Reading a Helical Binder Against an ESAT-6-like Protein, One Substitution at a Time

The target is an ESAT-6-like protein from Actinomycetes, possibly one domain of a longer chain. The binder is a 75-residue minibinder.

Target sequence: MTQLVVDFGKLQAAIEHMQAFEREVTESLEDIDHTMAALRASWHGEGSDSQAQAQQQWEDGAEQMKSALKQLRSIAQAAHKNYSEAVTRNGAMWG

Starting binder sequence: SPAIYRILERLKEMAKAALTMSRALKGISDEAAGLVDEIIRDIREEFRLIKALSDDPGDDEVIEEIEELLEEADQ

Here is the predicted structure of the unmutated complex.
Amino acid sequence: MTQLVVDFGKLQAAIEHMQAFEREVTESLEDIDHTMAALRASWHGEGSDSQAQAQQQWEDGAEQMKSALKQLRSIAQAAHKNYSEAVTRNGAMWG
Amino acid sequence: SPAIYRILERLKEMAKAALTMSRALKGISDEAAGLVDEIIRDIREEFRLIKALSDDPGDDEVIEEIEELLEEADQ
């Protein structure tokens, strides 16, 4: 399916919003990492199985989130490039 | 749009991860859980914007999956 440019304003705004979104989530993940590292430093005895499971689950979720953000950043870059190329190719049609 | 579908797939992965983190942090750290709530709010807003750009029935399944995940996050 060929991507057709129908509403440049909406597409461009969405790409820019995605970039801000990526930064905001990355900052929140860093803040969570800091908080959990401090908690782990005070969590030095044998934790319950429940605590160990919770730690593993949060680490898995954080890693999955970071991987998805990296892929999202790549998709946004590609979408921006394709949009720029479509605008150039169709520039005379827009005058 | 292949780009819209791929973005939706990533948002689905992020929503799943956020739900997992929310469950894991509940009862452990109110501060960390609050930060996950902020992430969920950001995912919901981004999803709303991307959903509005979707015009391909091929996107419907992933959209429904994201809606279910975000609804679960409200519980």

Structures and binding outcomes alike come from computational prediction; nothing here was measured in a laboratory.

The site lies mostly on target helices. One stretch runs from Asp7 to Leu39 and another from Ala54 to Ala79, with Trp43 in a loop between them. Much of this surface is greasy: Leu11, Met18, Phe21, Val25, Leu29, Ile32 and Met36 on the first stretch, Trp58, Met65, Leu69, Leu72 and Ile75 on the second. Polar and charged residues such as His17, Glu24, Gln57 and Gln71 sit among them. The binder meets the site with two helices. Its helix 1 touches both stretches, while its helix 2 lies mainly against the first.

Each mutant below is compared with the parent sequence, meaning the best design so far. A substitution predicted to improve binding joins the parent; any other is dropped. Try to answer each question before reading on.

1. Could I trouble you to assess whether Val36 to Ala turns this binder into a better or a worse binder? A better binder, by prediction, so Ala36 joins the parent sequence. Position 36 is on binder helix 2, at the margin of the interface. Valine only grazes target Ile32, and so does alanine. The contacts therefore don't explain the gain. What can be said is that alanine is smaller, and that this edge position seems not to need valine's bulk.

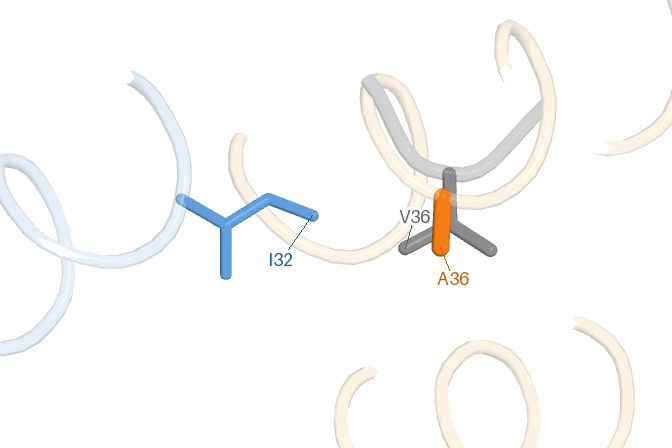
Close-up of Val36 to Ala, with the old side chain in gray, the new one in orange and target residue Ile32 in blue. Throughout, dashed lines are the polar contacts of just the one model drawn; some don't hold up in repeat predictions, and the text doesn't count them.

2. True or false: Ala17 to Lys would boost the binder's affinity for the target. False; predicted affinity goes down, and the parent sequence keeps Ala17. This residue is on binder helix 1, where the small alanine sits against target Gly61, Gln64 and Met65. In the mutant the whole binder is modelled in a different pose, with Lys17 now beside target Phe21 and Glu24. Lysine can pair with a glutamate's negative charge, but that doesn't rescue the prediction. A likely reason is that a long, charged side chain doesn't fit where alanine sat.

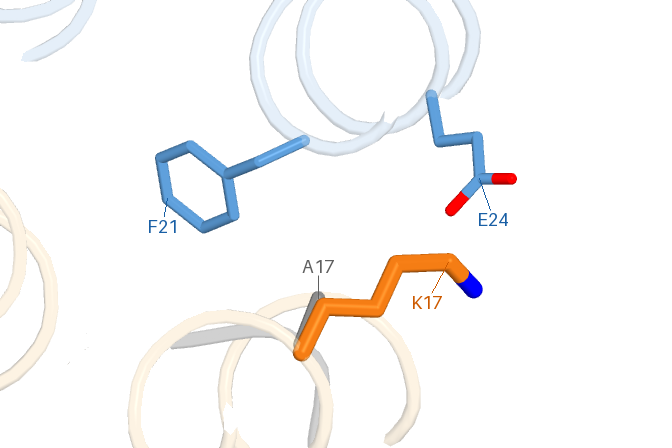
Close-up of Ala17 to Lys, with the old binder laid onto the new pose and target residues Phe21 and Glu24 drawn.

3. Give a verdict on Ile7 to Leu: tighter, looser, or same binding? Looser, the prediction says, so Ile7 stays. On binder helix 1, isoleucine touches target Met18, Leu72 and Ile75. Leucine keeps all three and adds Ala76. Farther along, binder Leu53 gains target Leu11, but Asp55 comes near target Asp7, which has the same charge, and binder Ala24 loses Ala54, Gln57 and Trp58. Leucine is as greasy as isoleucine, so the cost may lie in those distant losses rather than at position 7 itself.

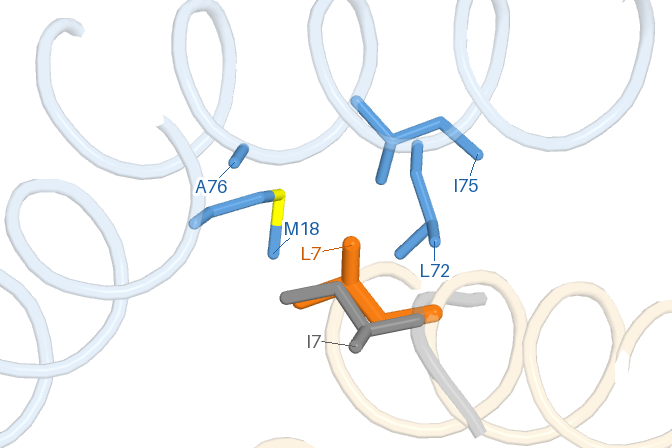
Close-up of Ile7 to Leu, with target residues Met18, Leu72, Ile75 and Ala76 drawn.

4. Does Asp55 to Asn bring about stronger binding than that of the parent sequence? No; predicted binding about matches it, and Asp55 is retained. The residue is in a loop after binder helix 2 and has no steady contact with the target, either as aspartate or as asparagine. The substitution removes a negative charge at nearly constant size. With no lasting contact to alter, a small effect is unsurprising.

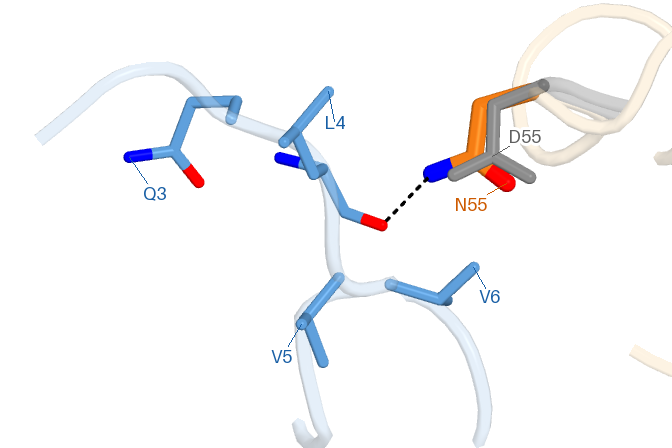
Close-up of Asp55 to Asn, with target residues Gln3, Leu4, Val5 and Val6 drawn.

5. Does Leu49 to Ile weaken or strengthen binding to the target? It strengthens it, according to the model, and Ile49 enters the parent sequence alongside Ala36. Position 49 is on binder helix 2. Leucine rests against target His17; isoleucine keeps that contact and also reaches target Ala14. Both side chains are greasy and equal in size, so the gain probably comes from the different branching, which here covers a little more of the target.

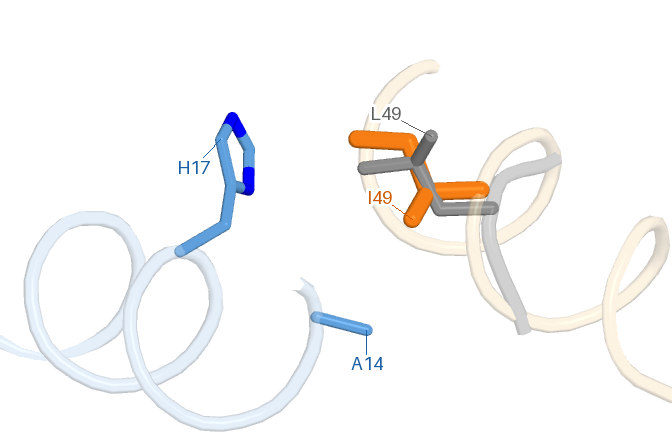
Close-up of Leu49 to Ile, with target residues Ala14 and His17 drawn.

6. If it isn't too much trouble, could you let me know whether Glu38 to Asp is likely to hurt the interaction with the target? No, the interaction is expected to stay about the same, and the parent sequence is unchanged. Glu38, on binder helix 2, makes only a glancing contact with target Ser28. Aspartate has the same charge on a shorter side chain, and that faint contact disappears. Little was there to lose, which fits the flat result.

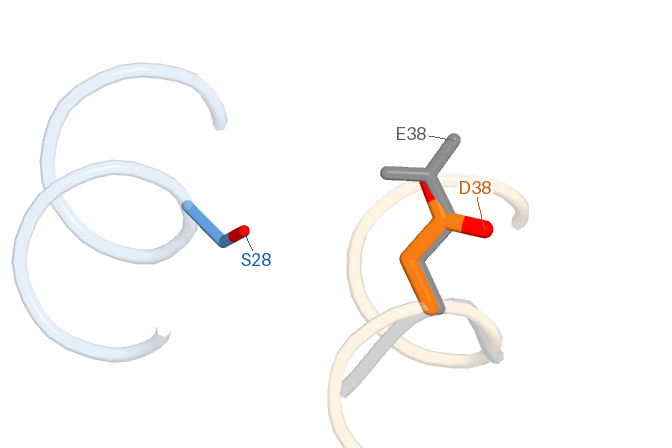
Close-up of Glu38 to Asp, with target residue Ser28 drawn.

7. Could I trouble you to assess whether Ile7 to Arg turns this binder into a better or a worse binder? A far worse binder, by prediction, and Ile7 remains. In the parent, this helix 1 isoleucine lies against target Met18, Leu72 and Ile75. Arginine still touches Met18 and Leu72 but gives up Ile75. Elsewhere, binder Met21 loses target Ala62, and binder Glu46 loses target Met18. The likely reason is polarity: arginine brings a positive charge to a patch of purely greasy neighbors.

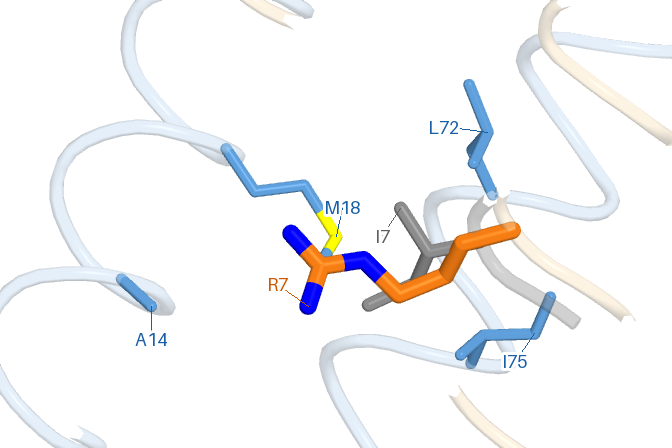
Close-up of Ile7 to Arg, with target residues Ala14, Met18, Leu72 and Ile75 drawn.

8. True or false: Glu46 to Gln would boost the binder's affinity for the target. False; predicted affinity drops sharply, and Glu46 stays. On binder helix 2, this glutamate hydrogen-bonds to target His17 and also lies against target Met18 and Phe21. The glutamine mutant isn't placed reliably by the model, so its contacts can't be read. Glutamine is nearly the same size and still polar but has no charge, which suggests that the negative charge matters here.

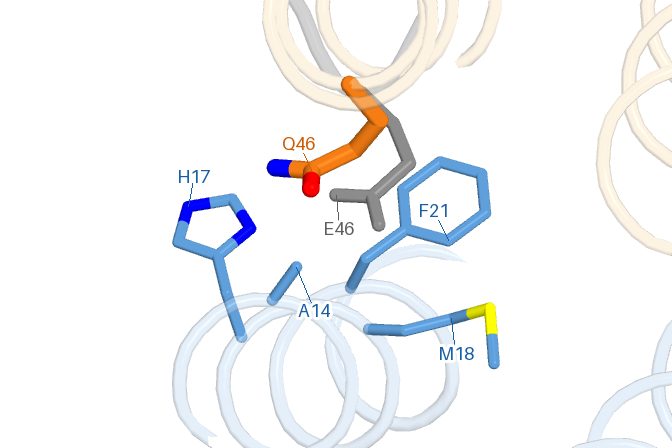
Close-up of Glu46 to Gln, with the mutant laid onto the earlier design's pose and target residues Ala14, His17, Met18 and Phe21 drawn.

9. Give a verdict on Glu13 to Leu: tighter, looser, or same binding? Looser, as modelled, so the parent sequence keeps Glu13. This binder helix 1 residue just brushes target Ala68, and leucine has no steady target contact at all. Losing so slight a touch hardly accounts for the drop, and the contacts offer no better explanation. Still, adding a greasy side chain doesn't guarantee a greasy contact.

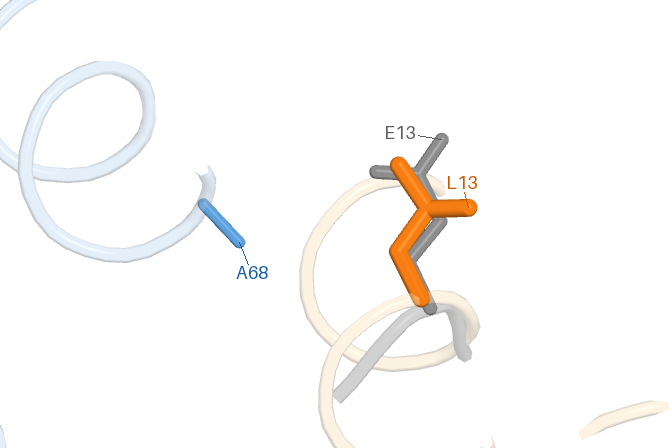
Close-up of Glu13 to Leu, with target residue Ala68 drawn.

10. Does Ala3 to Val bring about stronger binding than that of the parent sequence? Yes, stronger binding is predicted, and Val3 is carried forward with Ala36 and Ile49. Position 3 is near the start of binder helix 1. Alanine skims target Ile75, whereas valine settles against target Leu11. Valine is larger and still greasy, so the improvement plausibly comes from this fuller greasy contact.

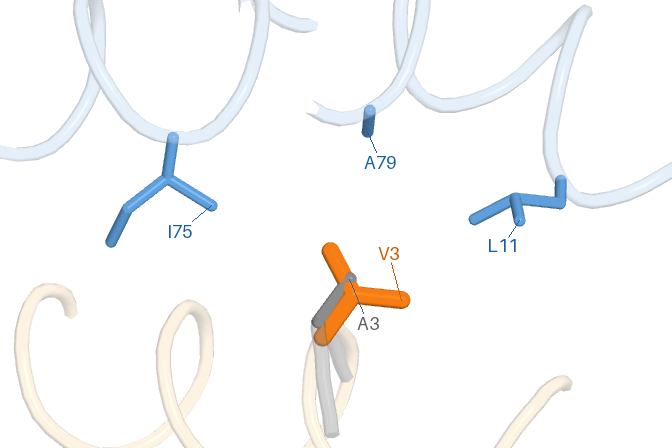
Close-up of Ala3 to Val, with target residues Leu11, Ile75 and Ala79 drawn.

11. Does Asp42 to Ile weaken or strengthen binding to the target? It weakens it greatly, in the model's estimate, and Asp42 is kept. On binder helix 2, aspartate touches target Phe21, and isoleucine touches the same residue. The only other listed change is that binder Ala32 trades target Met36 for Thr35. Isoleucine beside phenylalanine looks attractive on paper, so the contacts leave this large loss unexplained.

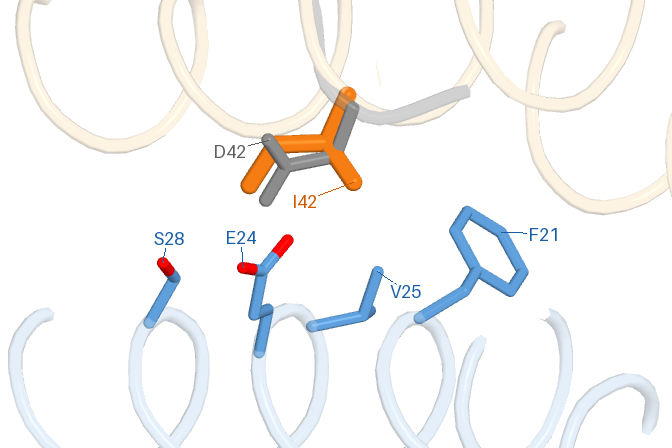
Close-up of Asp42 to Ile, with target residues Phe21, Glu24, Val25 and Ser28 drawn.

12. If it isn't too much trouble, could you let me know whether Ile39 to Met is likely to hurt the interaction with the target? No, binding is predicted to stay about level, and Ile39 remains in the parent sequence. This residue, on binder helix 2, lies against target Val25, Ser28, Leu29 and Met65. Methionine makes the same four contacts. Both side chains are greasy and of similar size, which probably explains why the swap is tolerated.

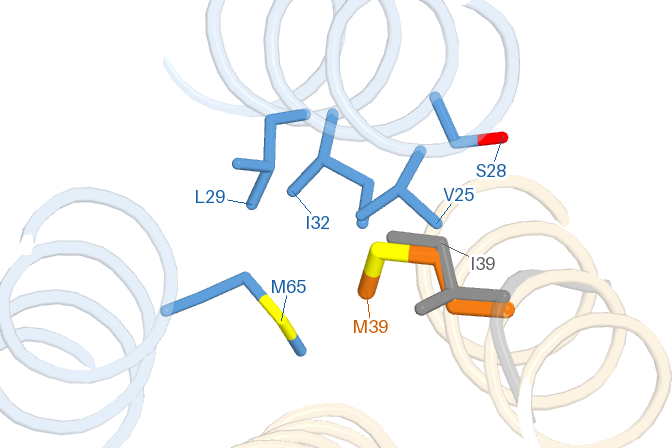
Close-up of Ile39 to Met, with target residues Val25, Ser28, Leu29, Ile32 and Met65 drawn.

13. Could I trouble you to assess whether Leu53 to Met turns this binder into a better or a worse binder? Neither; it is expected to be comparable, and Leu53 is retained. Toward the end of binder helix 2, leucine meets target Leu11. Methionine keeps that contact and adds target Ala14. One greasy side chain replaces another, and the extra contact brings no clear predicted benefit.

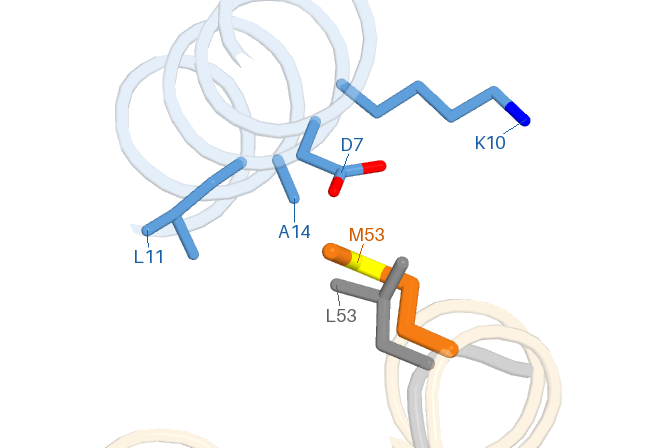
Close-up of Leu53 to Met, with target residues Asp7, Lys10, Leu11 and Ala14 drawn.

14. True or false: Glu46 to Leu would boost the binder's affinity for the target. False; affinity is predicted to fall steeply, so Glu46 stays. Leucine still touches target His17, Met18 and Phe21, but the hydrogen bond to His17 is gone. On binder helix 1, Leu11 loses target Phe21, Met14 loses Val25 and Ala17 loses Gln64. The likely reason is that leucine can't replace glutamate's charge or its hydrogen bond, even with the neighboring contacts kept.

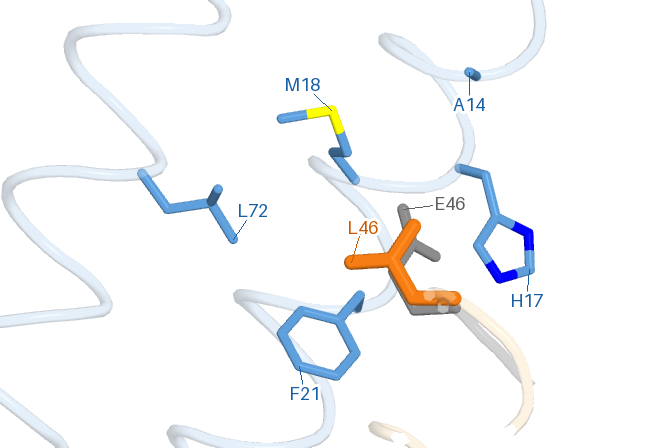
Close-up of Glu46 to Leu, with target residues Ala14, His17, Met18, Phe21 and Leu72 drawn.

15. Give a verdict on Leu25 to Phe: tighter, looser, or same binding? Much looser, by prediction, and the parent sequence keeps Leu25. On binder helix 1, leucine sits against target Met36 and Trp58. Phenylalanine holds both and adds target Ala54. Meanwhile binder Met21 loses target Leu29, Ala24 loses Trp58 and Ala32 loses Met36. The bulkier aromatic ring may disturb its surroundings more than its one new contact repays.

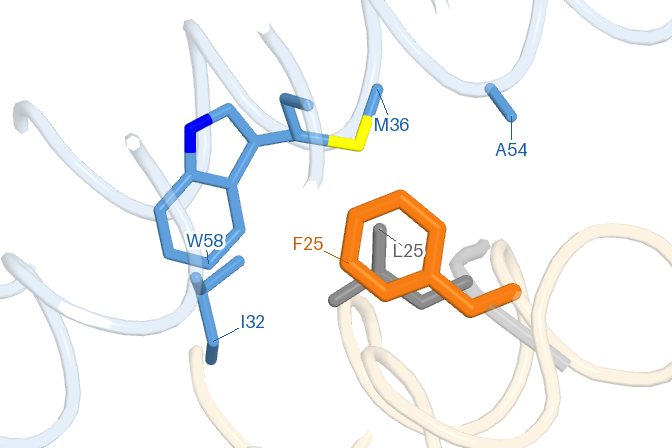
Close-up of Leu25 to Phe, with target residues Ile32, Met36, Ala54 and Trp58 drawn.

16. Does Glu46 to Ile bring about stronger binding than that of the parent sequence? No, binding is predicted to weaken severely, and Glu46 holds its place. Isoleucine touches target His17, Met18 and Phe21 but has no hydrogen bond to His17. Binder Leu25 gains target Ile32, while Ile7 loses Ile75 and Ala32 loses Met36. As a greasy side chain, isoleucine lacks the charge and polarity that glutamate offers the histidine, and that is the probable cause.

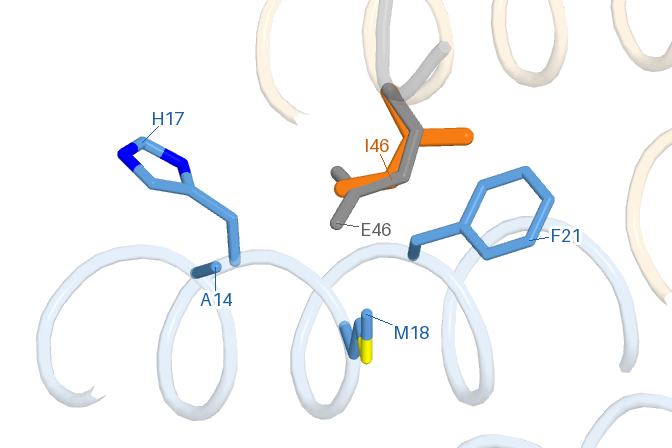
Close-up of Glu46 to Ile, with target residues Ala14, His17, Met18 and Phe21 drawn.

17. Does Ala17 to Gly weaken or strengthen binding to the target? Neither; it's predicted to hold about steady, and Ala17 stays. Glycine, with no side chain beyond a hydrogen, only lightly meets target Gly61, Gln64 and Met65, where alanine makes firmer contact. Elsewhere, binder Arg10 gains a hydrogen bond to target Gln71, Thr20 gains Gly61 and Met21 gains Ile32. These gains may offset the weaker local contact.

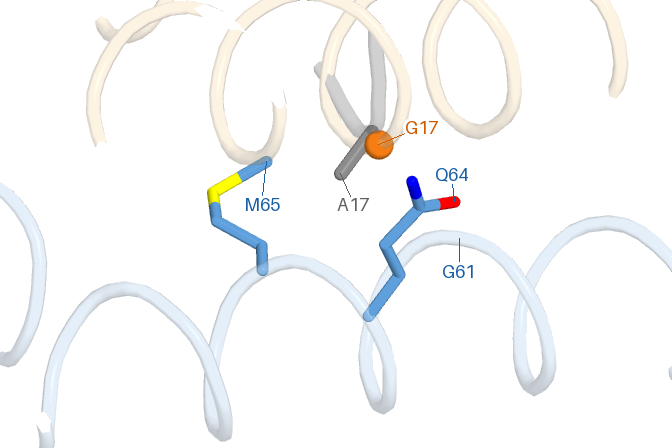
Close-up of Ala17 to Gly, with target residues Gly61, Gln64 and Met65 drawn.

18. If it isn't too much trouble, could you let me know whether Ala17 to Arg is likely to hurt the interaction with the target? Yes, it is predicted to hurt it badly, and the parent sequence keeps Ala17. Alanine's neighbors are target Gly61, Gln64 and Met65. The model finds no dependable placement for the arginine mutant, so there are no new contacts to interpret. Arginine is much larger than alanine and positively charged, and either property could make it unsuitable here.

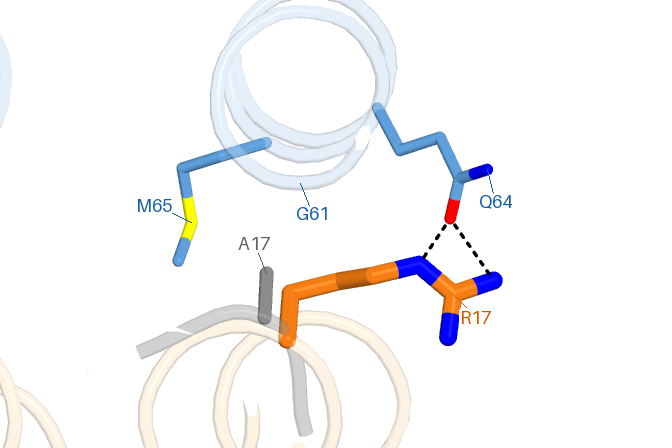
Close-up of Ala17 to Arg, with target residues Gly61, Gln64 and Met65 drawn.

The overall best design carries three substitutions, Ala3 to Val, Val36 to Ala and Leu49 to Ile. It is predicted to bind far better than the starting design.

Final binder sequence: SPVIYRILERLKEMAKAALTMSRALKGISDEAAGLADEIIRDIREEFRIIKALSDDPGDDEVIEEIEELLEEADQ

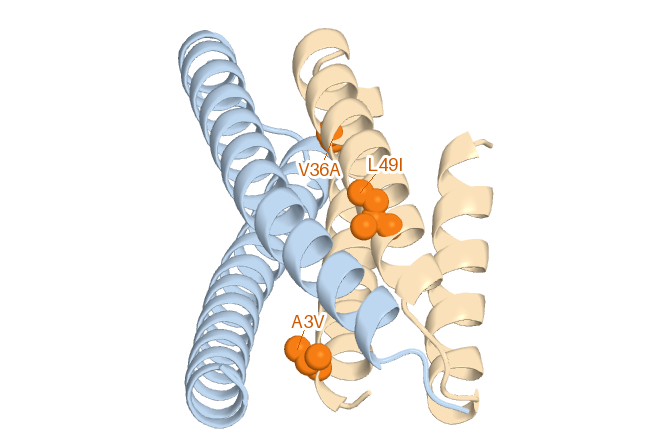
The whole final complex, with the target in pale blue, the binder in pale orange and the side chains that differ from the start as orange spheres.

What does this target want from a binder? The predictions favor a mostly greasy helix 1. Ile7 suits target Met18, Leu72 and Ile75; leucine there is predicted to be worse and arginine far worse. Leu25 suits Met36 and Trp58 better than phenylalanine does. Position 17 calls for something very small: alanine and glycine are comparable, while lysine and arginine are both unfavorable. At position 3, valine is favored over alanine.

On helix 2, Glu46 stands out. Glutamine, leucine and isoleucine all score as large losses in its place, so a negatively charged side chain facing target His17 looks worth keeping. Asp42 also appears important, though only isoleucine was tried there and the reason is unclear. Position 49 favors isoleucine over leucine, whereas positions 39 and 53 accept methionine as readily as their original greasy residues. Alanine is preferred to valine at position 36, again without a clear cause.

The predictions advise against placing positive charge at positions 7 or 17, and against trading acidic residues for greasy ones at 13, 42 or 46. They also show that counting contacts isn't enough: several mutants keep or add local contacts and are still predicted to bind less well. Mild changes at positions 38 and 55, which have little or no contact with the target, make little predicted difference.